The binder covers an arginine-rich helix of a bacterial BON domain-containing protein, the loop that follows it, and a second loop nearby. This surface is strongly basic, but it also offers exposed backbone for hydrogen bonding and long arginine and lysine side chains that nonpolar groups can lie against.

Target sequence: MAADVEVRRMVLREIGKRHIDTSRLDVQVFHGVVYLRGTVSGMRGHDVDLKAEMEIIRRVLRQRPGVRDVVIDLIFR

The starting binder is a nanobody: QLQLVESGGGLVQAGGSMRLSCAASRNDGIDVIGWHRQAPGKQRELVAKIAGDKIFYADSVKGRFTISRDNTKNTVYLQMNSLKVEDTAVYYCAALDLDDVRWYWGQGTQVTVSS

Predicted complex (target, then binder):
């Protein structure tokens, strides 16, 4: 629980540093498993493959302390 | 807990300039802060954000809008130059508060650009 809260905070900070709109992203962490739910959007006119971007993020996050797995269940807009 | 108050909106002629301000009730613990806008009948979109030491813009405003932060005043600014009619929207300040891990939103300020 306390470790999961710290993982959640780290995940939101790391994803927030991407050239995407994460204001509708829902991050939950249970026993080191990170669930990415909700909606992720690009910023208008910036051509980014959101699915590919989130796969890169998943791999980066899996290398962080306290992360056992990352599950992506997102709507892309 | 975190309070965000926008100001600076109003009516401006196309080609004009305007500066929006977002006063935050505190500055520590806020790592992602930025401006979203919602035009009538459209979905809310992120136009600019500061995340740590990085700044991002929507391409539609890049080169015309500048986001900046003054930590001594707990204030984030959006300088809007070369305004176009399509910039007409309600502009919202939004921040991710890492202390309680929640998004906070201001009330919005109307920007109207007339031709």
């Amino acid at each position: 629980m306390a470790a999961d809260v710290e993982v959640r905070r780290m995940v939101l900070r790391e994803i927030g540093k991407r050239h995407i709109d994460t204001s509708r992203l829902d991050v939950q962490v249970f026993h080191g498993v990170v669930y990415l739910r909700g909606t992720v959007s690009g910023m208008r006119g910036h051509d980014v493959d959101l699915k590919a971007e989130m796969e890169i993020i998943r791999r980066v996050l899996r290398q962080r302390p306290g992360v056992r797995d990352v599950v992506i269940d997102l709507i892309f807009r | 807990q975190l309070q965000l108050v926008e100001s600076g909106g109003g009516l401006v002629q196309a080609g004009g300039s305007m500066r929006l301000s977002c006063a935050a009730s505190r500055n520590d613990g806020i790592d992602v802060i930025g401006w979203h806008r919602q035009a009538p009948g459209k979905q809310r979109e992120l136009v600019a954000k500061i995340a740590g030491d990085k700044i991002f813009y929507a391409d539609s405003v890049k080169g015309r809008f500048t986001i900046s932060r003054d930590n001594t005043k707990n204030t984030v600014y959006l300088q809007m130059n070369s305004l176009k009619v399509e910039d007409t929207a309600v502009y919202y300040c939004a921040a991710l508060d890492l202390d309680d891990v929640r998004w906070y939103w201001g009330q919005g300020t109307q920007v109207t650009v007339s031709s």

Residues are numbered sequentially along each chain, without an antibody numbering scheme. All structures and binding outcomes here are computational predictions rather than measurements.

At the start, the binder's CDR3 lies along the helix at target Arg8, Arg9, Leu12 and Arg13. CDR2 covers the end of the helix, where binder Lys49 hydrogen bonds to the backbone of target Gly16, Arg18 and Ile20. Framework residues reach both loops.

## Mutant 1: p.Leu98Tyr

The CDR3 substitution p.Leu98Tyr is disfavored by the calculation relative to the starting design. Leucine rests against target Arg9 and Arg13 while its backbone hydrogen bonds to Arg9. Tyrosine still touches both arginines but loses that bond, perhaps because accommodating the ring shifts the loop.

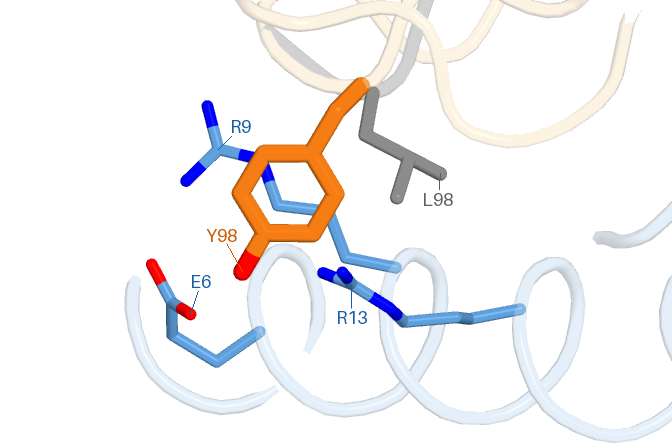
Close-up of p.Leu98Tyr, with the old side chain gray, the new one orange, and target Glu6, Arg9 and Arg13 blue. These views use one predicted model apiece and draw its polar contacts as dashes; the text goes by what most predictions agree on, which may be fewer bonds.

## Mutant 2: p.Asp99Ser

Next door, p.Asp99Ser is favored and gives the best design so far. Aspartate's backbone hydrogen bonds to target Arg9, whereas serine only grazes that residue. Elsewhere, binder Asp59 gains a hydrogen bond to the backbone of target His46. The local contacts do not explain the gain, but the aspartate makes no salt bridge, so its charge may contribute little.

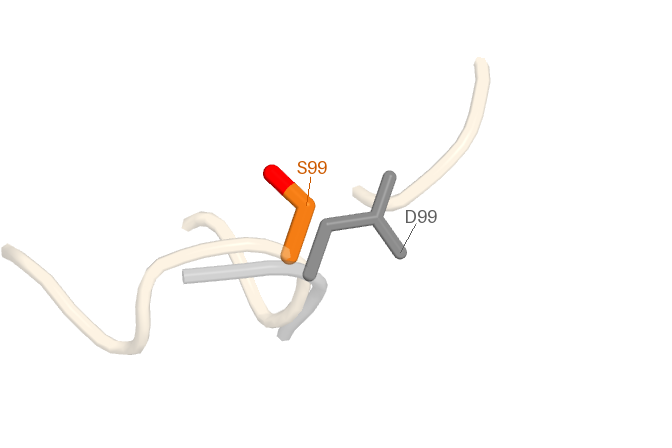
Close-up of p.Asp99Ser, with no target residue near enough to be drawn.

## Mutant 3: p.Ala51Met

In CDR2, p.Ala51Met is strongly disfavored by the calculation. Alanine sits against target Lys17, and methionine extends to Arg13 and Gly16 as well. Meanwhile, binder Asp59 loses its contacts with target Arg44, Gly45 and His46. The longer side chain may act as a wedge, adding contact locally while lifting the binder off the second loop.

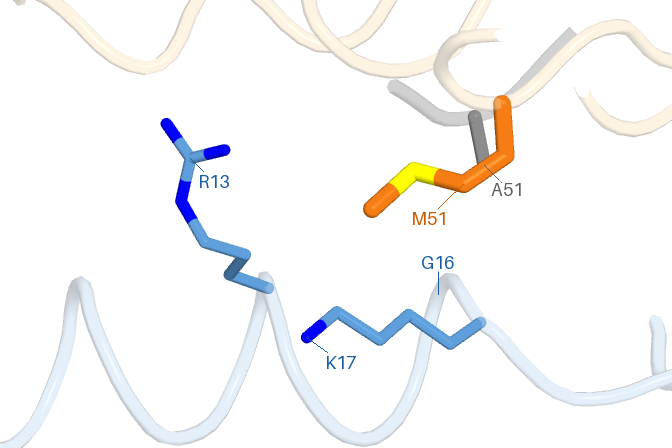
Close-up of p.Ala51Met with target Arg13, Gly16 and Lys17.

## Mutant 4: p.Lys54Phe

The calculation is applied next to p.Lys54Phe, also in CDR2, and disfavors it by a wide margin. The lysine makes only glancing contact with target Lys17. The mutant cannot be placed reliably on the target, so there are no trustworthy new contacts to explain the drop.

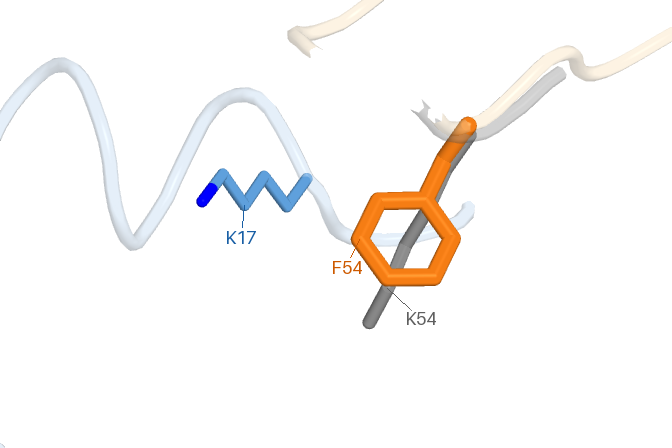
Close-up of p.Lys54Phe with target Lys17.

## Mutant 5: p.Asp31Phe

The CDR1 substitution p.Asp31Phe is favored and joins Ser99 in the best design so far. Aspartate hardly reaches target Arg13, while phenylalanine lies against both Arg13 and Lys17. A flat ring can cover the hydrocarbon portions of these basic side chains, which plausibly outweighs the loss of the bond between binder Asp59 and target His46.

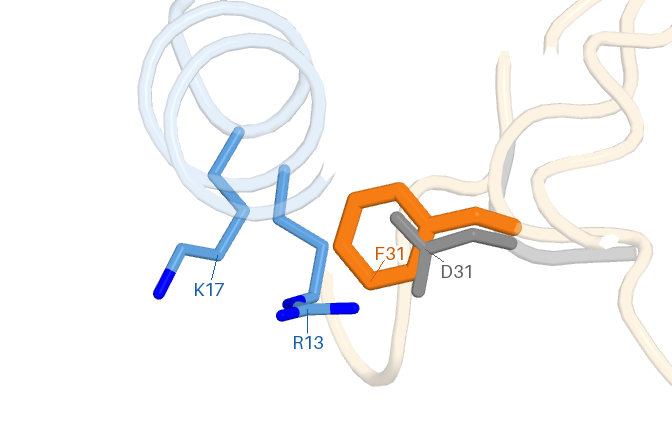
Close-up of p.Asp31Phe with target Arg13 and Lys17.

## Mutant 6: p.Leu98Trp

Back in CDR3, p.Leu98Trp is disfavored, so leucine stays. Tryptophan touches target Arg9 and Arg13, but the backbone hydrogen bond to Arg9 disappears, as it does with tyrosine. Contact from a large ring apparently cannot make up for it.

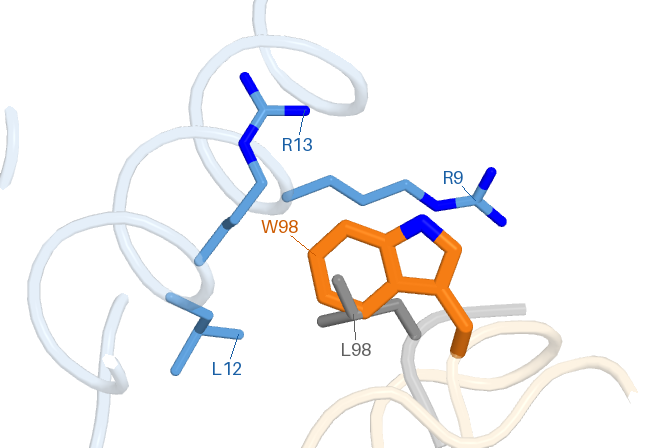
Close-up of p.Leu98Trp with target Arg9, Leu12 and Arg13.

## Mutant 7: p.Phe31Leu

With p.Phe31Leu, the design is disfavored by the calculation. Leucine keeps phenylalanine's contact with target Arg13 but no longer reaches Lys17, and binder Leu98 loses touch with Arg13. Hydrophobicity alone seems insufficient here, and the breadth of the ring probably matters.

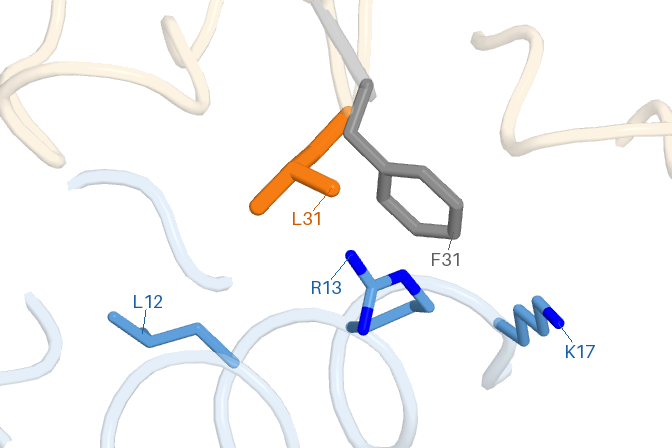
Close-up of p.Phe31Leu with target Leu12, Arg13 and Lys17.

## Mutant 8: p.Phe56His

The CDR2 substitution p.Phe56His is essentially neutral and is not carried forward. Phenylalanine nestles among target Lys17, Arg18, His19 and Met43. Histidine stays against the last three and hydrogen bonds to His19 and the Lys17 backbone, but binder Tyr57 loses its backbone bond to His19. The gains and losses may simply cancel.

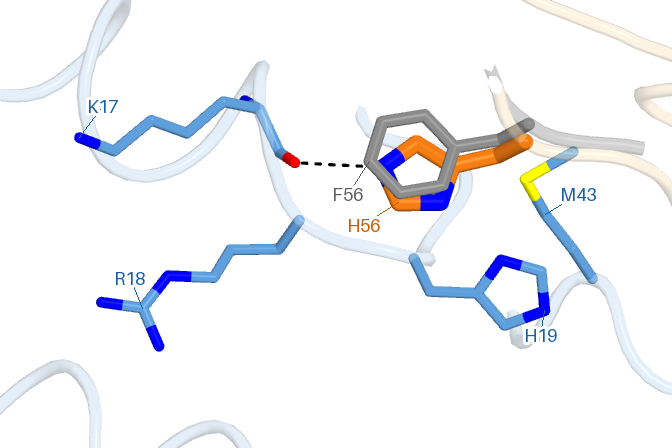
Close-up of p.Phe56His with target Lys17, Arg18, His19 and Met43.

## Mutant 9: p.Trp103Phe

Near the end of CDR3, p.Trp103Phe is disfavored against the best design so far. Tryptophan spans target Thr22 and Ser23 in the loop after the helix, while phenylalanine touches only Ser23. The smaller ring probably covers too little of this patch.

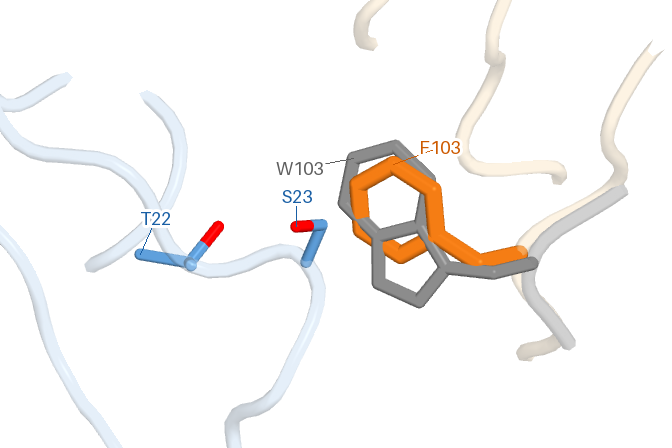
Close-up of p.Trp103Phe with target Thr22 and Ser23.

## Mutant 10: p.Phe56Gln

The substitution p.Phe56Gln leaves the prediction about the same, and phenylalanine is retained. Glutamine keeps contact with target His19 and Met43, gives up Arg18, and hydrogen bonds to the Lys17 backbone. Binder Asp59 also gains a bond to the backbone of target Gly45. Polar contacts seem able to stand in for some of the ring's surface here.

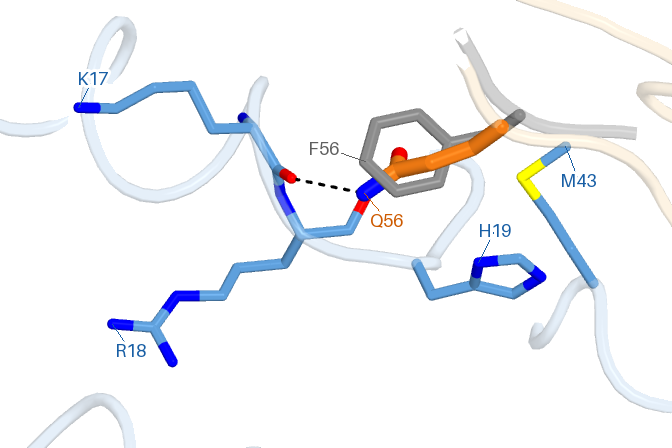
Close-up of p.Phe56Gln with target Lys17, Arg18, His19 and Met43.

## Mutant 11: p.Leu98His

For p.Leu98His, the calculation shows no clear preference, so leucine remains. Histidine loses contact with target Arg13 but preserves the backbone hydrogen bond to Arg9. Binder Phe31 trades target Lys17 for Arg9, binder Val101 leaves target Arg8, and binder Asp59 bonds to the target's Gly45 backbone. These shifts complicate the reading, but the contrast with tyrosine and tryptophan suggests that the Arg9 bond is what counts.

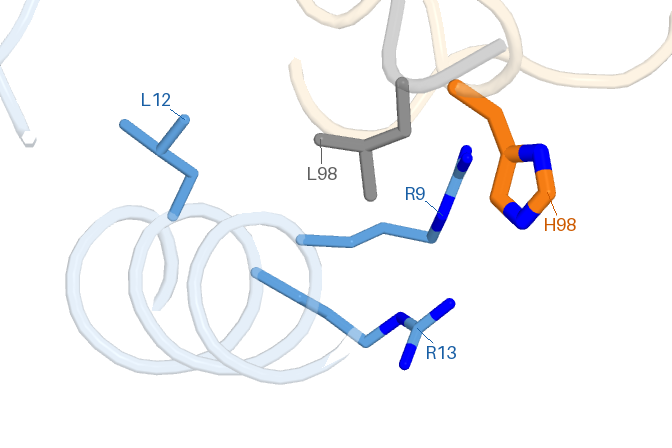
Close-up of p.Leu98His with target Arg9, Leu12 and Arg13.

## Mutant 12: p.Phe31Trp

In CDR1, p.Phe31Trp comes out roughly level with the best design so far and is not kept. Tryptophan covers target Arg13 and Lys17, as phenylalanine does, and adds a hydrogen bond to the Arg13 backbone. Such a bond may bring little net benefit when it merely replaces one to water.

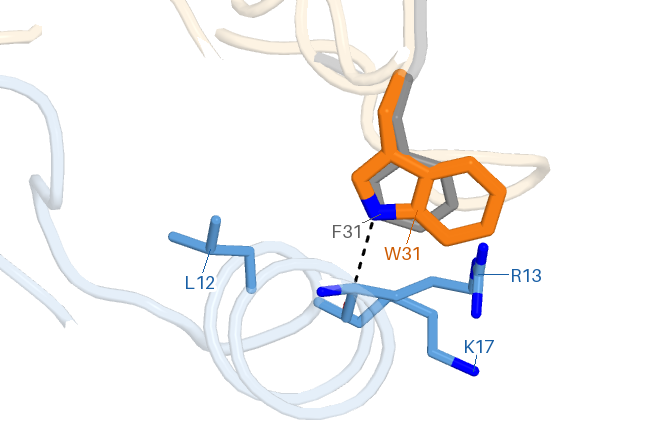
Close-up of p.Phe31Trp with target Leu12, Arg13 and Lys17.

## Mutant 13: p.Val101Gln

The CDR3 substitution p.Val101Gln is favored by the calculation and is carried forward with Phe31 and Ser99. Valine touches target Arg8 and Leu12. Glutamine keeps these contacts, reaches Arg9, and hydrogen bonds to the target's Val5 backbone. It also bonds to Arg8 through both its side chain and its backbone. Its methylene groups probably preserve the nonpolar contact while its amide reaches partners that valine cannot use.

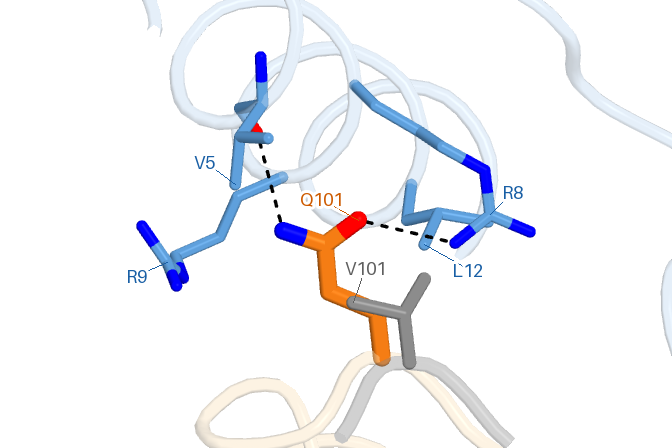
Close-up of p.Val101Gln with target Val5, Arg8, Arg9 and Leu12.

## Mutant 14: p.Tyr57Ala

Trimming CDR2 with p.Tyr57Ala makes little difference, and tyrosine stays. This position bonds to target His19 through its backbone, which alanine can do equally well. Nearby contacts with target Met43 and Arg44 rearrange, including a new salt bridge from binder Glu45 to target Arg44, without a net gain.

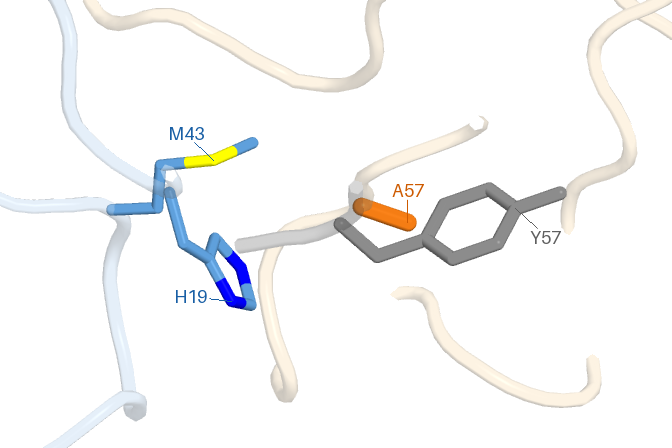
Close-up of p.Tyr57Ala with target His19 and Met43.

## Mutant 15: p.Ala51Thr

The substitution p.Ala51Thr is neither favored nor disfavored, leaving alanine in place. Both side chains touch target Lys17. Binder Phe56 loses its own Lys17 contact, while binder Asp59 gains a bond to the backbone of target Gly45. Threonine seems compact enough to avoid the disruption seen with methionine.

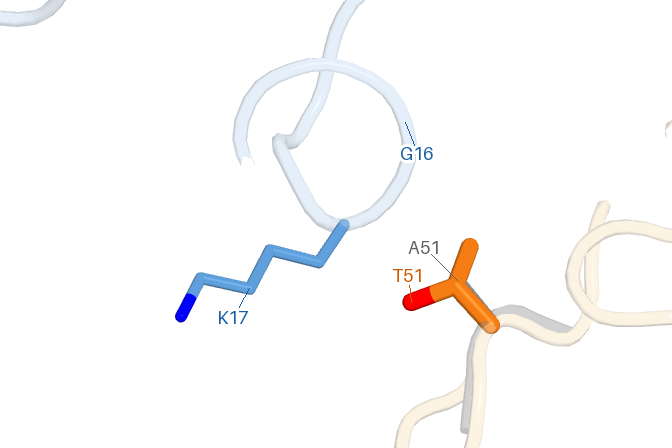
Close-up of p.Ala51Thr with target Gly16 and Lys17.

## Mutant 16: p.Leu98Asp

Adding a charge through p.Leu98Asp is disfavored by the calculation. In the best design so far, leucine lies against target Arg9, Leu12 and Arg13. Aspartate stays beside Arg9 and forms a salt bridge with Arg13, but loses the Leu12 contact and the backbone bond to Arg9. Binder Val32 also parts from target Gly16, and binder Gln101 loses its backbone bond to target Arg8. The charge pair apparently cannot repay the poorer fit along the helix.

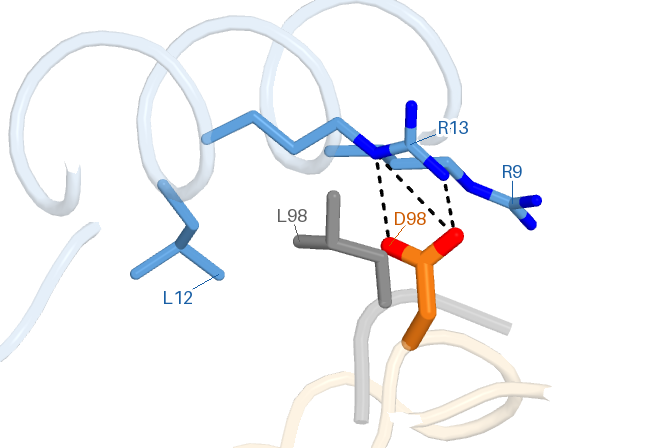
Close-up of p.Leu98Asp with target Arg9, Leu12 and Arg13.

## The final design and the target's preferences

The overall best design is p.Asp31Phe/p.Asp99Ser/p.Val101Gln, which the calculation strongly favors over the start and models with a confident interface.

Final sequence: QLQLVESGGGLVQAGGSMRLSCAASRNDGIFVIGWHRQAPGKQRELVAKIAGDKIFYADSVKGRFTISRDNTKNTVYLQMNSLKVEDTAVYYCAALDLSDQRWYWGQGTQVTVSS

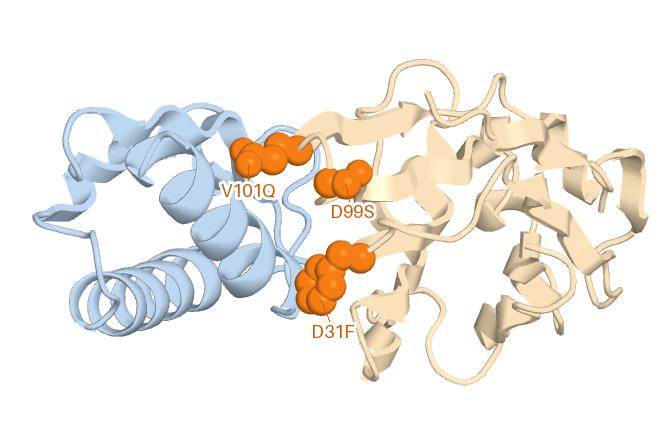
The whole final complex, with the target pale blue, the binder pale orange, and the side chains changed by p.Asp31Phe/p.Asp99Ser/p.Val101Gln as orange spheres.

Along the helix, the predictions favor an aromatic ring at binder position 31 to span target Arg13 and Lys17, glutamine at 101 to bond with target Val5 and Arg8, and serine over aspartate at 99. Position 98 does best with leucine or histidine, which preserve the backbone bond to target Arg9. Toward the loops, the preferences are a small residue at binder position 51 and tryptophan at 103, while 56 and 57 tolerate the substitutions tried. Binder Lys49, Leu46 and Asp59 also form part of the modelled interface, although no mutant tests them.

The predictions argue against large rings or aspartate at binder position 98, methionine at 51, phenylalanine in place of Lys54, and smaller side chains at 31 or 103. Despite the target's positive charge, aspartate is outperformed at 31, 98 and 99. What the predictions favor on this surface is a binder that lies closely against the basic side chains and keeps its hydrogen bonds along the helix.